Substitutions in a minibinder against a Flavobacteriaceae beta-barrel protein

A single leucine stood out at the binding site: in the starting complex it paired with the binder through its backbone while also meeting side chains from both a binder strand and a binder helix. It belonged to the target, an outer membrane beta-barrel domain-containing protein from Flavobacteriaceae, represented here by a sequence that may be only one domain. All structures and binding effects were computed, and experiments might show otherwise.

Target sequence: MQFGVKGGINFTSLTSNVLYNKEYKTGFYVGALVEIPFGNKFSLQPEILYSTQGIEGEVLMLYVPYPGAPAPLPVLGEYKLDYIQVPVLAKIYFIENFSLEIGPSFNFSVNDKMIYNSWRSTGTGKSFELSGIVGLSYKIKHRLFANARYFHGLTNALKDDYMEPKNYGFSIGIGYLFK

Starting binder, 74 residues: GPPPYMFFLDPNDEGIINTAKQILKLAEKENDPYVIEAAIDGVRYLLEEYGDELKEETKEELKKILKEAEELLQ

The predicted pose of the binder on its target:
């Protein structure tokens, strides 16, 4: 059983059935992990991370008119979605010092803010998100490692379920193993 | 109410045109008078909100896209 800490950079966005011209937001993550080995090539690695996600840039919203509908076209400047993430990963060492990481992540919202022309709004993010993670990890030195991940939401990130909004993105980072 | 369509908007000449083209493409694909009306409103909004910041050739292209969207309704 080996404890560590890790941190890095996120490049995140939202996918949606109504979202176009996707852009990435740069964020960060930091947290701790435990690697629990099962044999020579397999480990279970639970993690707890603070992670900043969301979208950056202006988003034009087009509302389809219906009888009695108001028709404003609001522009969203930035949407911040910050989580406490609990990934539970299988690690598979396919080459010495290289591992594949794969598993679910249980993500709990700790901040959700929408910023529009200096306005701020909260409460549009869901409290919980389930996501999938796939990644690679490389031990650079005996206690130092680097890692890269792709993650994709499996459940909606926002309360507006009709948009089917799911977080996705990439992360890169480094970490330190204590023992 | 009914769901919005969402388009990333990079507020420069290329970004505004790319967004306007995507809006027009949505209207053409859906071929629904209500979606077409929303698209017209969207392109008109881009022209009215950002037009003074655009190069003249970009502003003219945006007007052309608006006209194309309006013709879908006819």
């Amino acid at each position: 059983m080996q404890f560590g800490v890790k941190g890095g950079i996120n490049f995140t966005s939202l996918t949606s059935n109504v979202l176009y011209n996707k852009e990435y937001k740069t964020g960060f993550y930091v947290g701790a992990l435990v690697e629990i080995p099962f044999g020579n090539k397999f480990s279970l690695q639970p993690e707890i991370l603070y992670s900043t996600q969301g979208i950056e840039g202006e988003v034009l919203m087009l509302y389809v008119p219906y009888p009695g509908a108001p028709a404003p076209l609001p522009v969203l400047g930035e949407y911040k979605l910050d989580y406490i993430q609990v990934p539970v990963l299988a690690k598979i060492y396919f080459i010495e010092n290289f591992s594949l990481e794969i598993g679910p992540s249980f993500n709990f919202s700790v901040n959700d803010k929408m910023i529009y022309n200096s306005w701020r709004s909260t409460g549009t993010g869901k409290s919980f998100e389930l996501s999938g993670i796939v990644g690679l990890s490389y031990k650079i030195k005996h206690r130092l490692f680097a890692n890269a991940r792709y993650f994709h939401g499996l459940t909606n990130a926002l309360k507006d379920d009709y948009m089917e909004p799911k977080n996705y993105g990439f992360s890169i980072g480094i970490g330190y193993l204590f023992k | 109410g009914p769901p919005p369509y969402m388009f990333f908007l990079d507020p420069n000449d290329e970004g505004i045109i790319n967004t306007a083209k995507q809006i027009l493409k949505l209207a053409e694909k859906e071929n629904d008078p209500y979606v077409i009306e929303a698209a017209i409103d969207g392109v008109r909004y881009l022209l009215e909100e950002y037009g003074d910041e655009l190069k003249e050739e970009t502003k003219e292209e945006l007007k052309k896209i608006l006209k194309e969207a309006e013709e879908l309704l006819q």

That leucine was target Leu62. Binder Tyr5, Phe7 and Leu9 ran along the same target strand, forming backbone hydrogen bonds with Leu62, Leu60 and Glu58, respectively. Each step altered the parent sequence, meaning the best binder up to that point, and was compared with it.

In step 1, p.Met6Phe left predicted affinity about level. Met6, in the binder strand, had rested against target Val59, Met61 and Met163, whereas the phenylalanine met target Met114 instead. One hydrophobic contact surface appeared to stand in for another, and the parent sequence was kept.

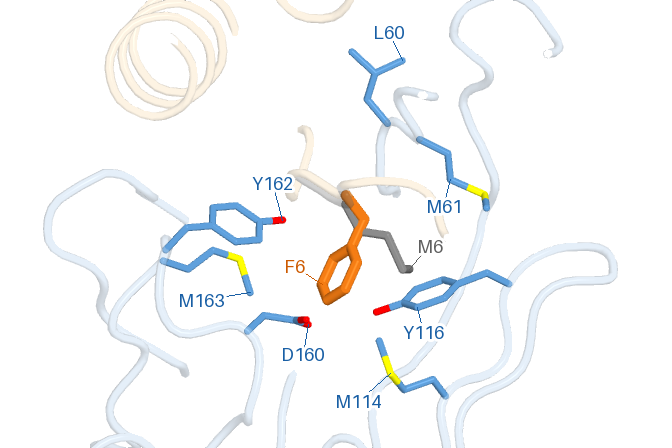
The p.Met6Phe substitution near target Met61, Met114 and Met163, with the old binder laid onto the new pose, the old side chain gray, the new one orange and target residues blue. Dashes in these pictures mark polar contacts in a single prediction; some don't hold up in repeat predictions, and the text doesn't count them.

In step 2, the p.Met6Glu change was neutral for predicted binding and was not adopted. Glutamate still lay against target Val59 and Met61, and traded the contact with Met163 for a hydrogen bond to Tyr116. Binder Lys29 reached target Tyr162, while binder Phe8 left target Leu19. The position thus seemed to tolerate a charge in this pose.

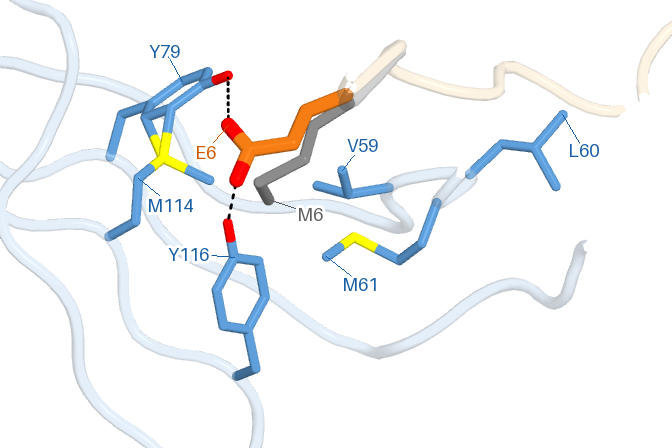
The p.Met6Glu substitution beside target Val59, Met61 and Tyr116, with the old binder laid onto the new pose.

Step 3 tested p.Leu9Lys, which was predicted to fall behind the parent sequence and was discarded. Leu9, just past the binder strand, had made a backbone hydrogen bond to target Glu58. Although lysine could in principle pair with that acid, the variant could not be placed reliably on the target, so its contacts were unknown.

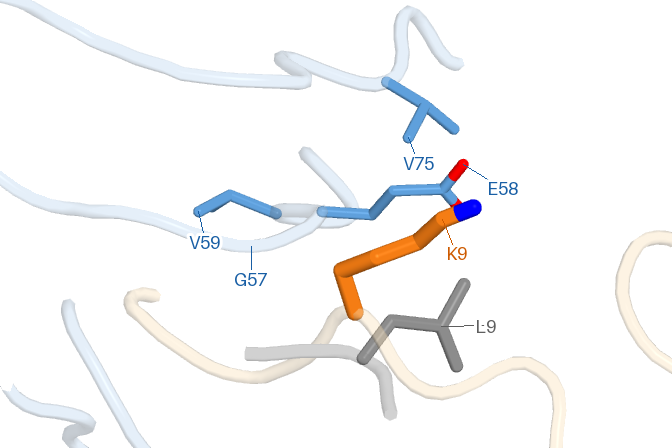
The p.Leu9Lys substitution near target Glu58 and Val59, with the variant laid onto the earlier pose.

The predicted outcome of p.Lys25His in step 4 was a large gain, and the variant became the parent sequence. Lys25, in the first helix, had had no consistent partner, but histidine settled against target Tyr162. The pose shifted, bringing binder Phe8 onto target Met114 and binder Asn18 and Lys21 onto target Met163. A compact ring probably suited the tyrosine better than a flexible charged chain, helping to seat the helix on this loop.

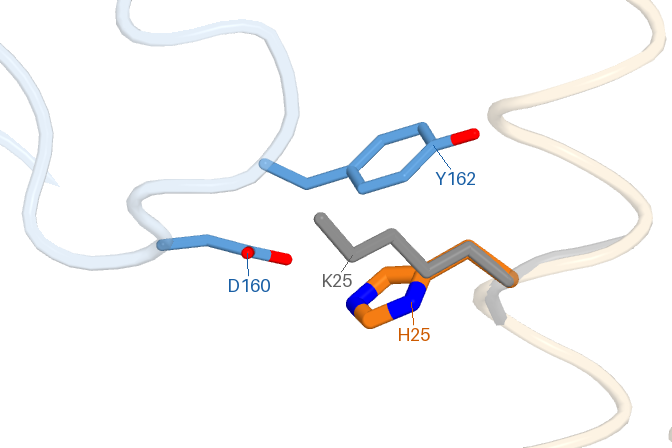
The p.Lys25His substitution with target Asp160 and Tyr162, the old binder laid onto the new pose.

In step 5, p.Met6Pro raised predicted affinity and was carried forward. In the shifted pose, Met6 had touched target Val59, Met61, Met114 and Tyr116. Proline kept only Met114 and Tyr116, but the backbone of binder Pro4 gained a hydrogen bond to Tyr116. Because proline restricts backbone rotation, it may have held the strand in a shape that favored this bond.

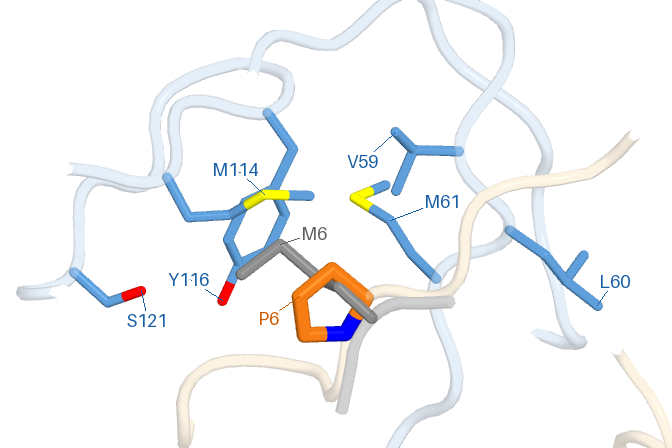
The p.Met6Pro substitution among target Val59, Met61, Met114 and Tyr116.

In step 6, p.Pro6Tyr hurt predicted binding, so proline stayed. Tyrosine met the same target residues, Met114 and Tyr116, yet binder Phe8 lost target Glu78, and target Asp160 lost its hydrogen bond with binder His25 and its salt bridge with binder Lys29. Together with the earlier variants, this suggested that backbone shape mattered more at position 6 than side-chain bulk.

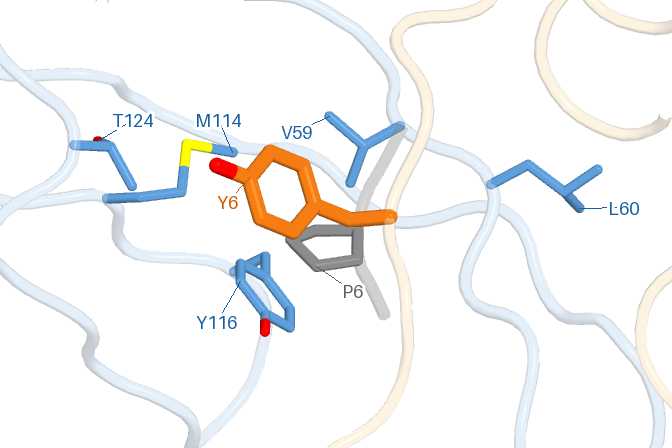
The p.Pro6Tyr substitution next to target Met114 and Tyr116.

Step 7 introduced p.Leu26Phe/p.Pro33Lys, which came out ahead in predicted binding, and both substitutions entered the parent sequence. Neither position, in the first and second helices respectively, held a steady target contact before or after. Elsewhere, binder Pro2 and Ala38 reached target Val64, and binder Glu14 reached target Leu19. An indirect effect on helix packing was plausible, but neither substitution could be credited alone.

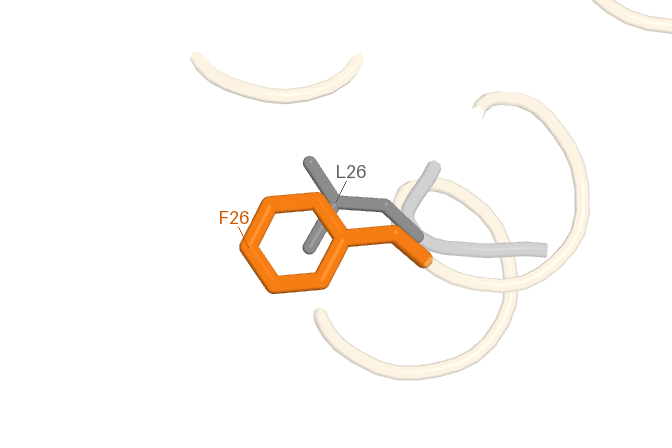
The p.Leu26Phe substitution, with no target residue close enough to be drawn.

For p.Phe7Asn/p.Ala39Gly in step 8, the predicted outcome was a large loss, and the pair was rejected. Phe7 had bonded to the backbone of target Leu60 and covered target Leu62, which Ala39 in the second helix only grazed. No reliable complex emerged for the variant. Asparagine removed an aromatic surface and glycine tends to loosen helices, so either or both could have been responsible.

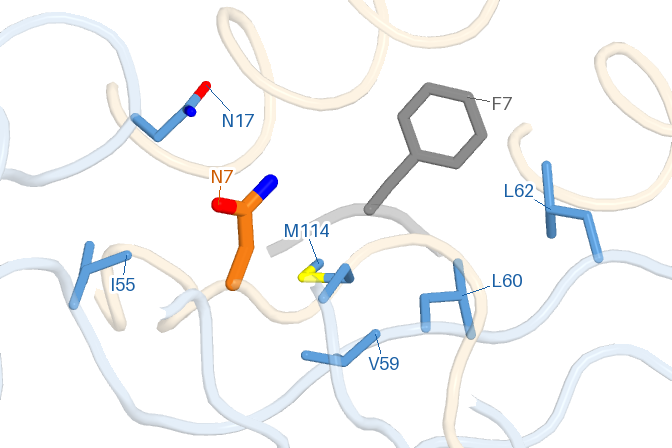
The p.Phe7Asn substitution near target Leu60 and Leu62, with the variant laid onto the earlier pose.

In step 9, p.Lys21Asn/p.Glu37Arg lowered predicted affinity and was not kept. Binder Lys21 had lain against target Met163, while the shorter asparagine merely brushed target Tyr162. Arginine, in the second helix, preserved the contact of Glu37 with target Pro65. Binder Asn18 also left Met163, and binder Phe8 left target Gly77. Reduced packing on the methionine was a possible cause, although the two substitutions were not separated.

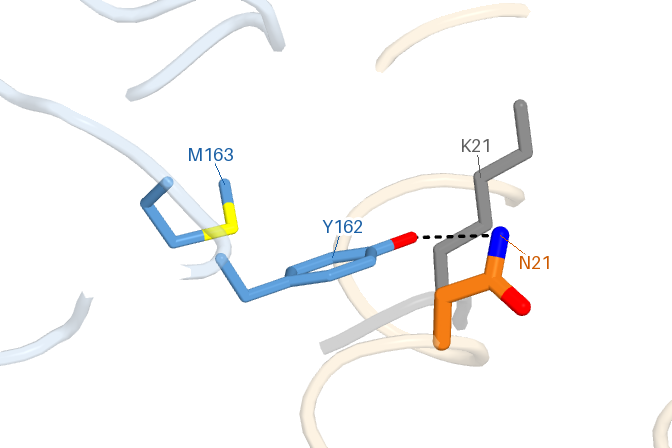
The p.Lys21Asn substitution beside target Tyr162 and Met163.

In step 10, the p.Asp10Tyr change helped predicted binding and joined the parent sequence. Asp10, in the loop after the binder strand, had contacted target Lys22, whereas tyrosine only skimmed target Asn21 and Ile55. However, binder Leu9 now reached target Leu60, and binder Asn18 and Gln22 formed hydrogen bonds with target Ser16. The benefit probably came from repositioning other residues more than from the ring's own contacts.

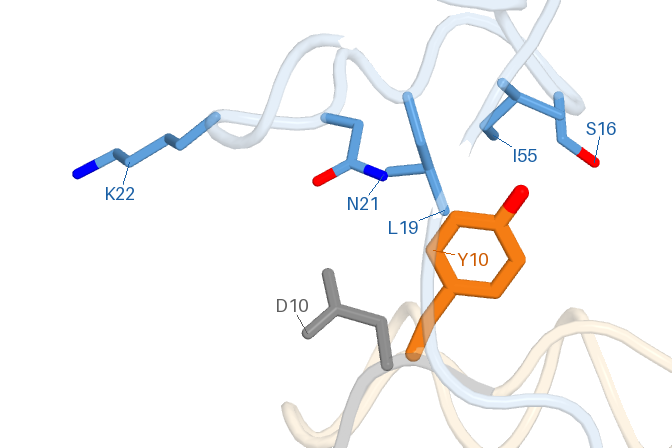
The p.Asp10Tyr substitution near target Ser16, Asn21, Lys22 and Ile55.

Step 11 tested p.Glu37Ile, which trailed the parent sequence in predicted binding and was dropped. Like glutamate, isoleucine rested on target Pro65, so the added hydrophobicity brought no new partner. The distant binder His25 stopped packing against target Asp160, but the local contacts did not explain the result.

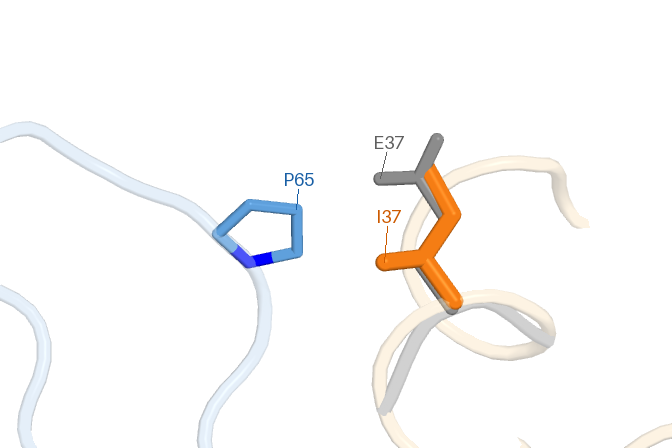
The p.Glu37Ile substitution against target Pro65.

The predicted outcome of p.Pro4Ile in step 12 was a loss, and the parent sequence was retained. Pro4, just before the binder strand, had nestled among target Met61, Tyr63, Tyr116 and Trp119. Isoleucine lost both the packing and the backbone hydrogen bond with Tyr116. Binder Pro3 moved from target Trp119 to target Val64, gaining a backbone hydrogen bond there, while binder Pro2 left Val64 and binder His25 lost its packing on target Asp160. Proline rings stack well on aromatic side chains, which probably suited this cluster.

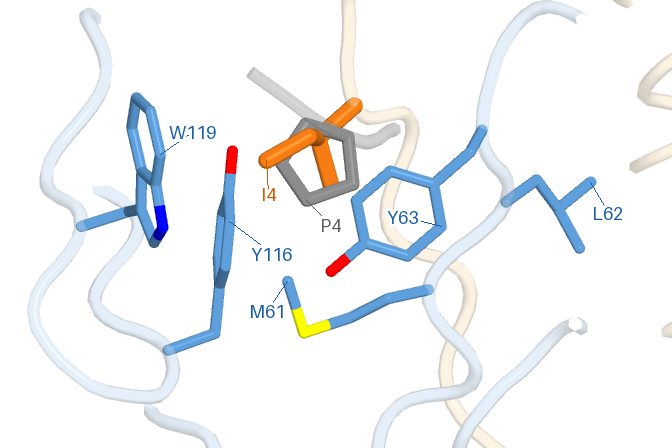
The p.Pro4Ile substitution among target Met61, Tyr63, Tyr116 and Trp119.

In step 13, p.Lys63Asn gave about the same predicted affinity and was not adopted. Neither residue at this third-helix position engaged the target consistently, which fitted the lack of effect.

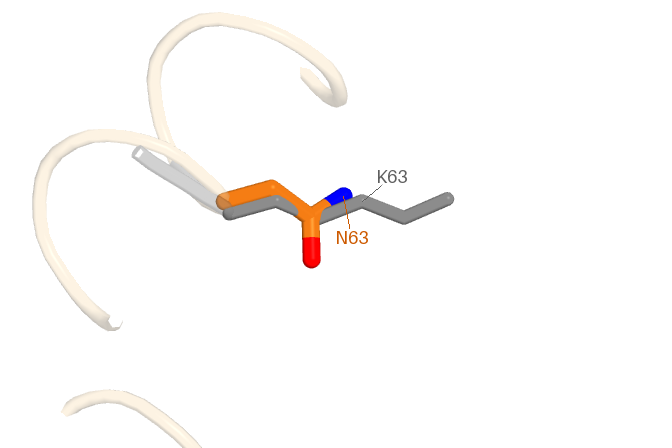
The p.Lys63Asn substitution, with no target residue near enough to be shown.

In step 14, p.Asn18Glu/p.Ala38Gly hurt predicted binding severely and was rejected. Glutamate kept the packing of binder Asn18 on target Leu19 and Met163 but lost the hydrogen bond to target Ser16. Glycine gave up the contact of binder Ala38 with target Val64 and only grazed target Leu62, Tyr63 and Pro65. Binder Pro2, Pro4 and Glu14 also lost packing on target Val64, Tyr116 and Leu19, respectively. Both helices appeared to lose a foothold, and the share due to each substitution was unresolved.

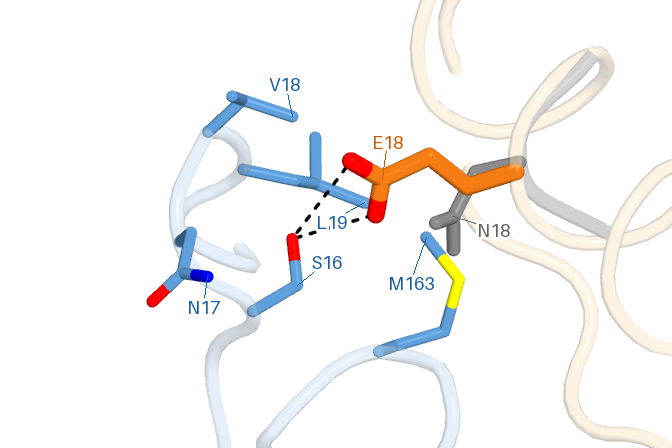
The p.Asn18Glu substitution near target Ser16, Leu19 and Met163.

Step 15 tested p.Phe7Trp, which was predicted to bind less well than the parent sequence and was set aside. Tryptophan preserved the backbone hydrogen bond to target Leu60 and the packing on target Leu62, while binder His25 again lost its packing on target Asp160. The larger ring may have nudged the binder out of place, though the unchanged local contacts left this uncertain.

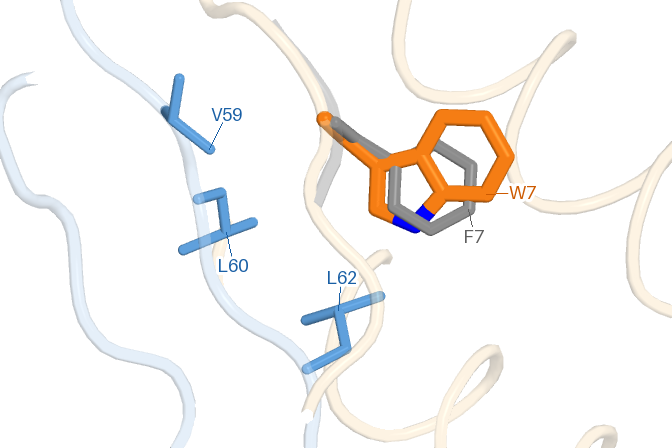
The p.Phe7Trp substitution beside target Leu60 and Leu62.

For p.Pro11Lys/p.Glu37Ile in step 16, the predicted outcome was a loss, and neither substitution was kept. Pro11, in a binder loop, had had no regular partner, and lysine formed a salt bridge with target Glu58. Isoleucine stayed on target Pro65, as glutamate had. Packing was lost between binder Leu9, Glu14 and His25 and target Leu60, Leu19 and Asp160, respectively. Since p.Glu37Ile had been unfavorable alone, the result showed only that the lysine failed to rescue it.

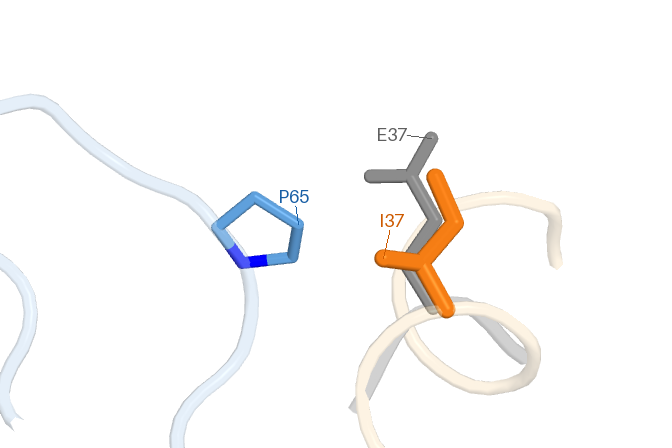
The p.Glu37Ile substitution of this pair, shown with target Pro65.

In step 17, p.Tyr34Phe left predicted affinity about even, and tyrosine was retained. Both rings, in the second helix, lay against target Val64 and Pro65, suggesting that the hydroxyl contributed little.

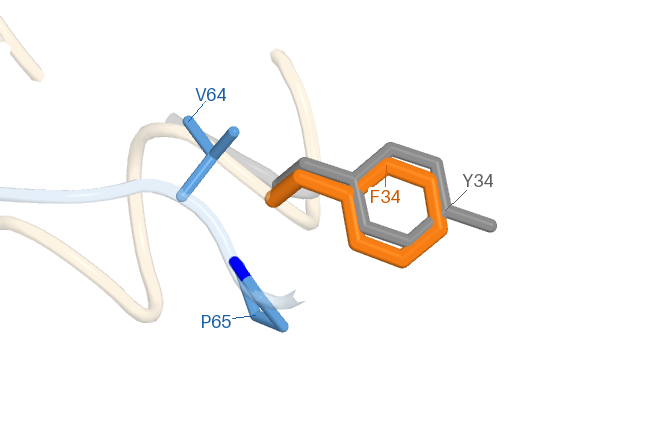
The p.Tyr34Phe substitution against target Val64 and Pro65.

The best design overall was the one reached in step 10, carrying p.Met6Pro/p.Asp10Tyr/p.Lys25His/p.Leu26Phe/p.Pro33Lys. It was predicted to bind far better than the starting binder, and its interface was modelled with confidence.

Final binder: GPPPYPFFLYPNDEGIINTAKQILHFAEKENDKYVIEAAIDGVRYLLEEYGDELKEETKEELKKILKEAEELLQ

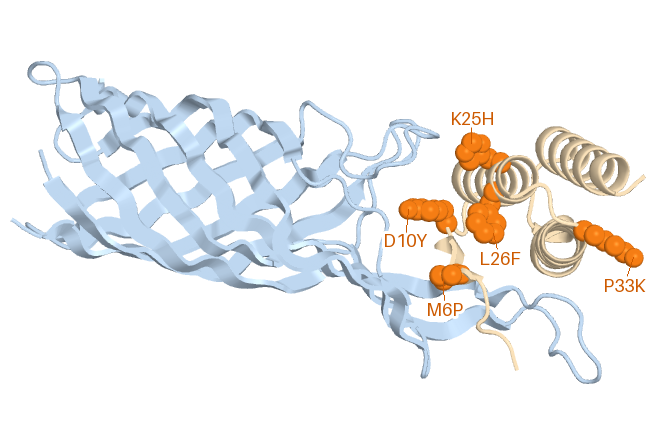
The whole final complex, with the target pale blue, the binder pale orange and side chains that differ from the start as orange spheres.

Overall, the predictions favored a binder that paired its backbone with target Glu58, Leu60 and Leu62 and covered that strand with hydrophobic side chains. Binder Phe7 and Ile23 lay on Leu62, binder Leu9, Tyr45 and Leu46 lay on Leu60, and binder Phe8 spread across a patch including target Ile55, Val59, Tyr79 and Met114. Of these, only positions 7 and 9 were varied. Rigid prolines were preferred at binder positions 4 and 6, beside target Tyr116, and either tyrosine or phenylalanine served at position 34, over target Val64 and Pro65.

On the first helix, the predictions favored histidine at position 25, able both to pack on target Tyr162 and to hydrogen bond with target Asp160. It was accompanied by binder Lys29 pairing with Asp160, binder Lys21 resting on target Met163, and the amides of binder Asn18 and Gln22 bonding to target Ser16. Tyr10 and the Phe26/Lys33 pair in the binder seemed to help indirectly. The predictions argued against lysine at position 9, isoleucine at 4 or 37, and bulkier rings in place of Pro6 or Phe7. The largest predicted losses came from pairs that put glycine in the second helix while also replacing Phe7 or Asn18, making those the combinations most clearly to avoid.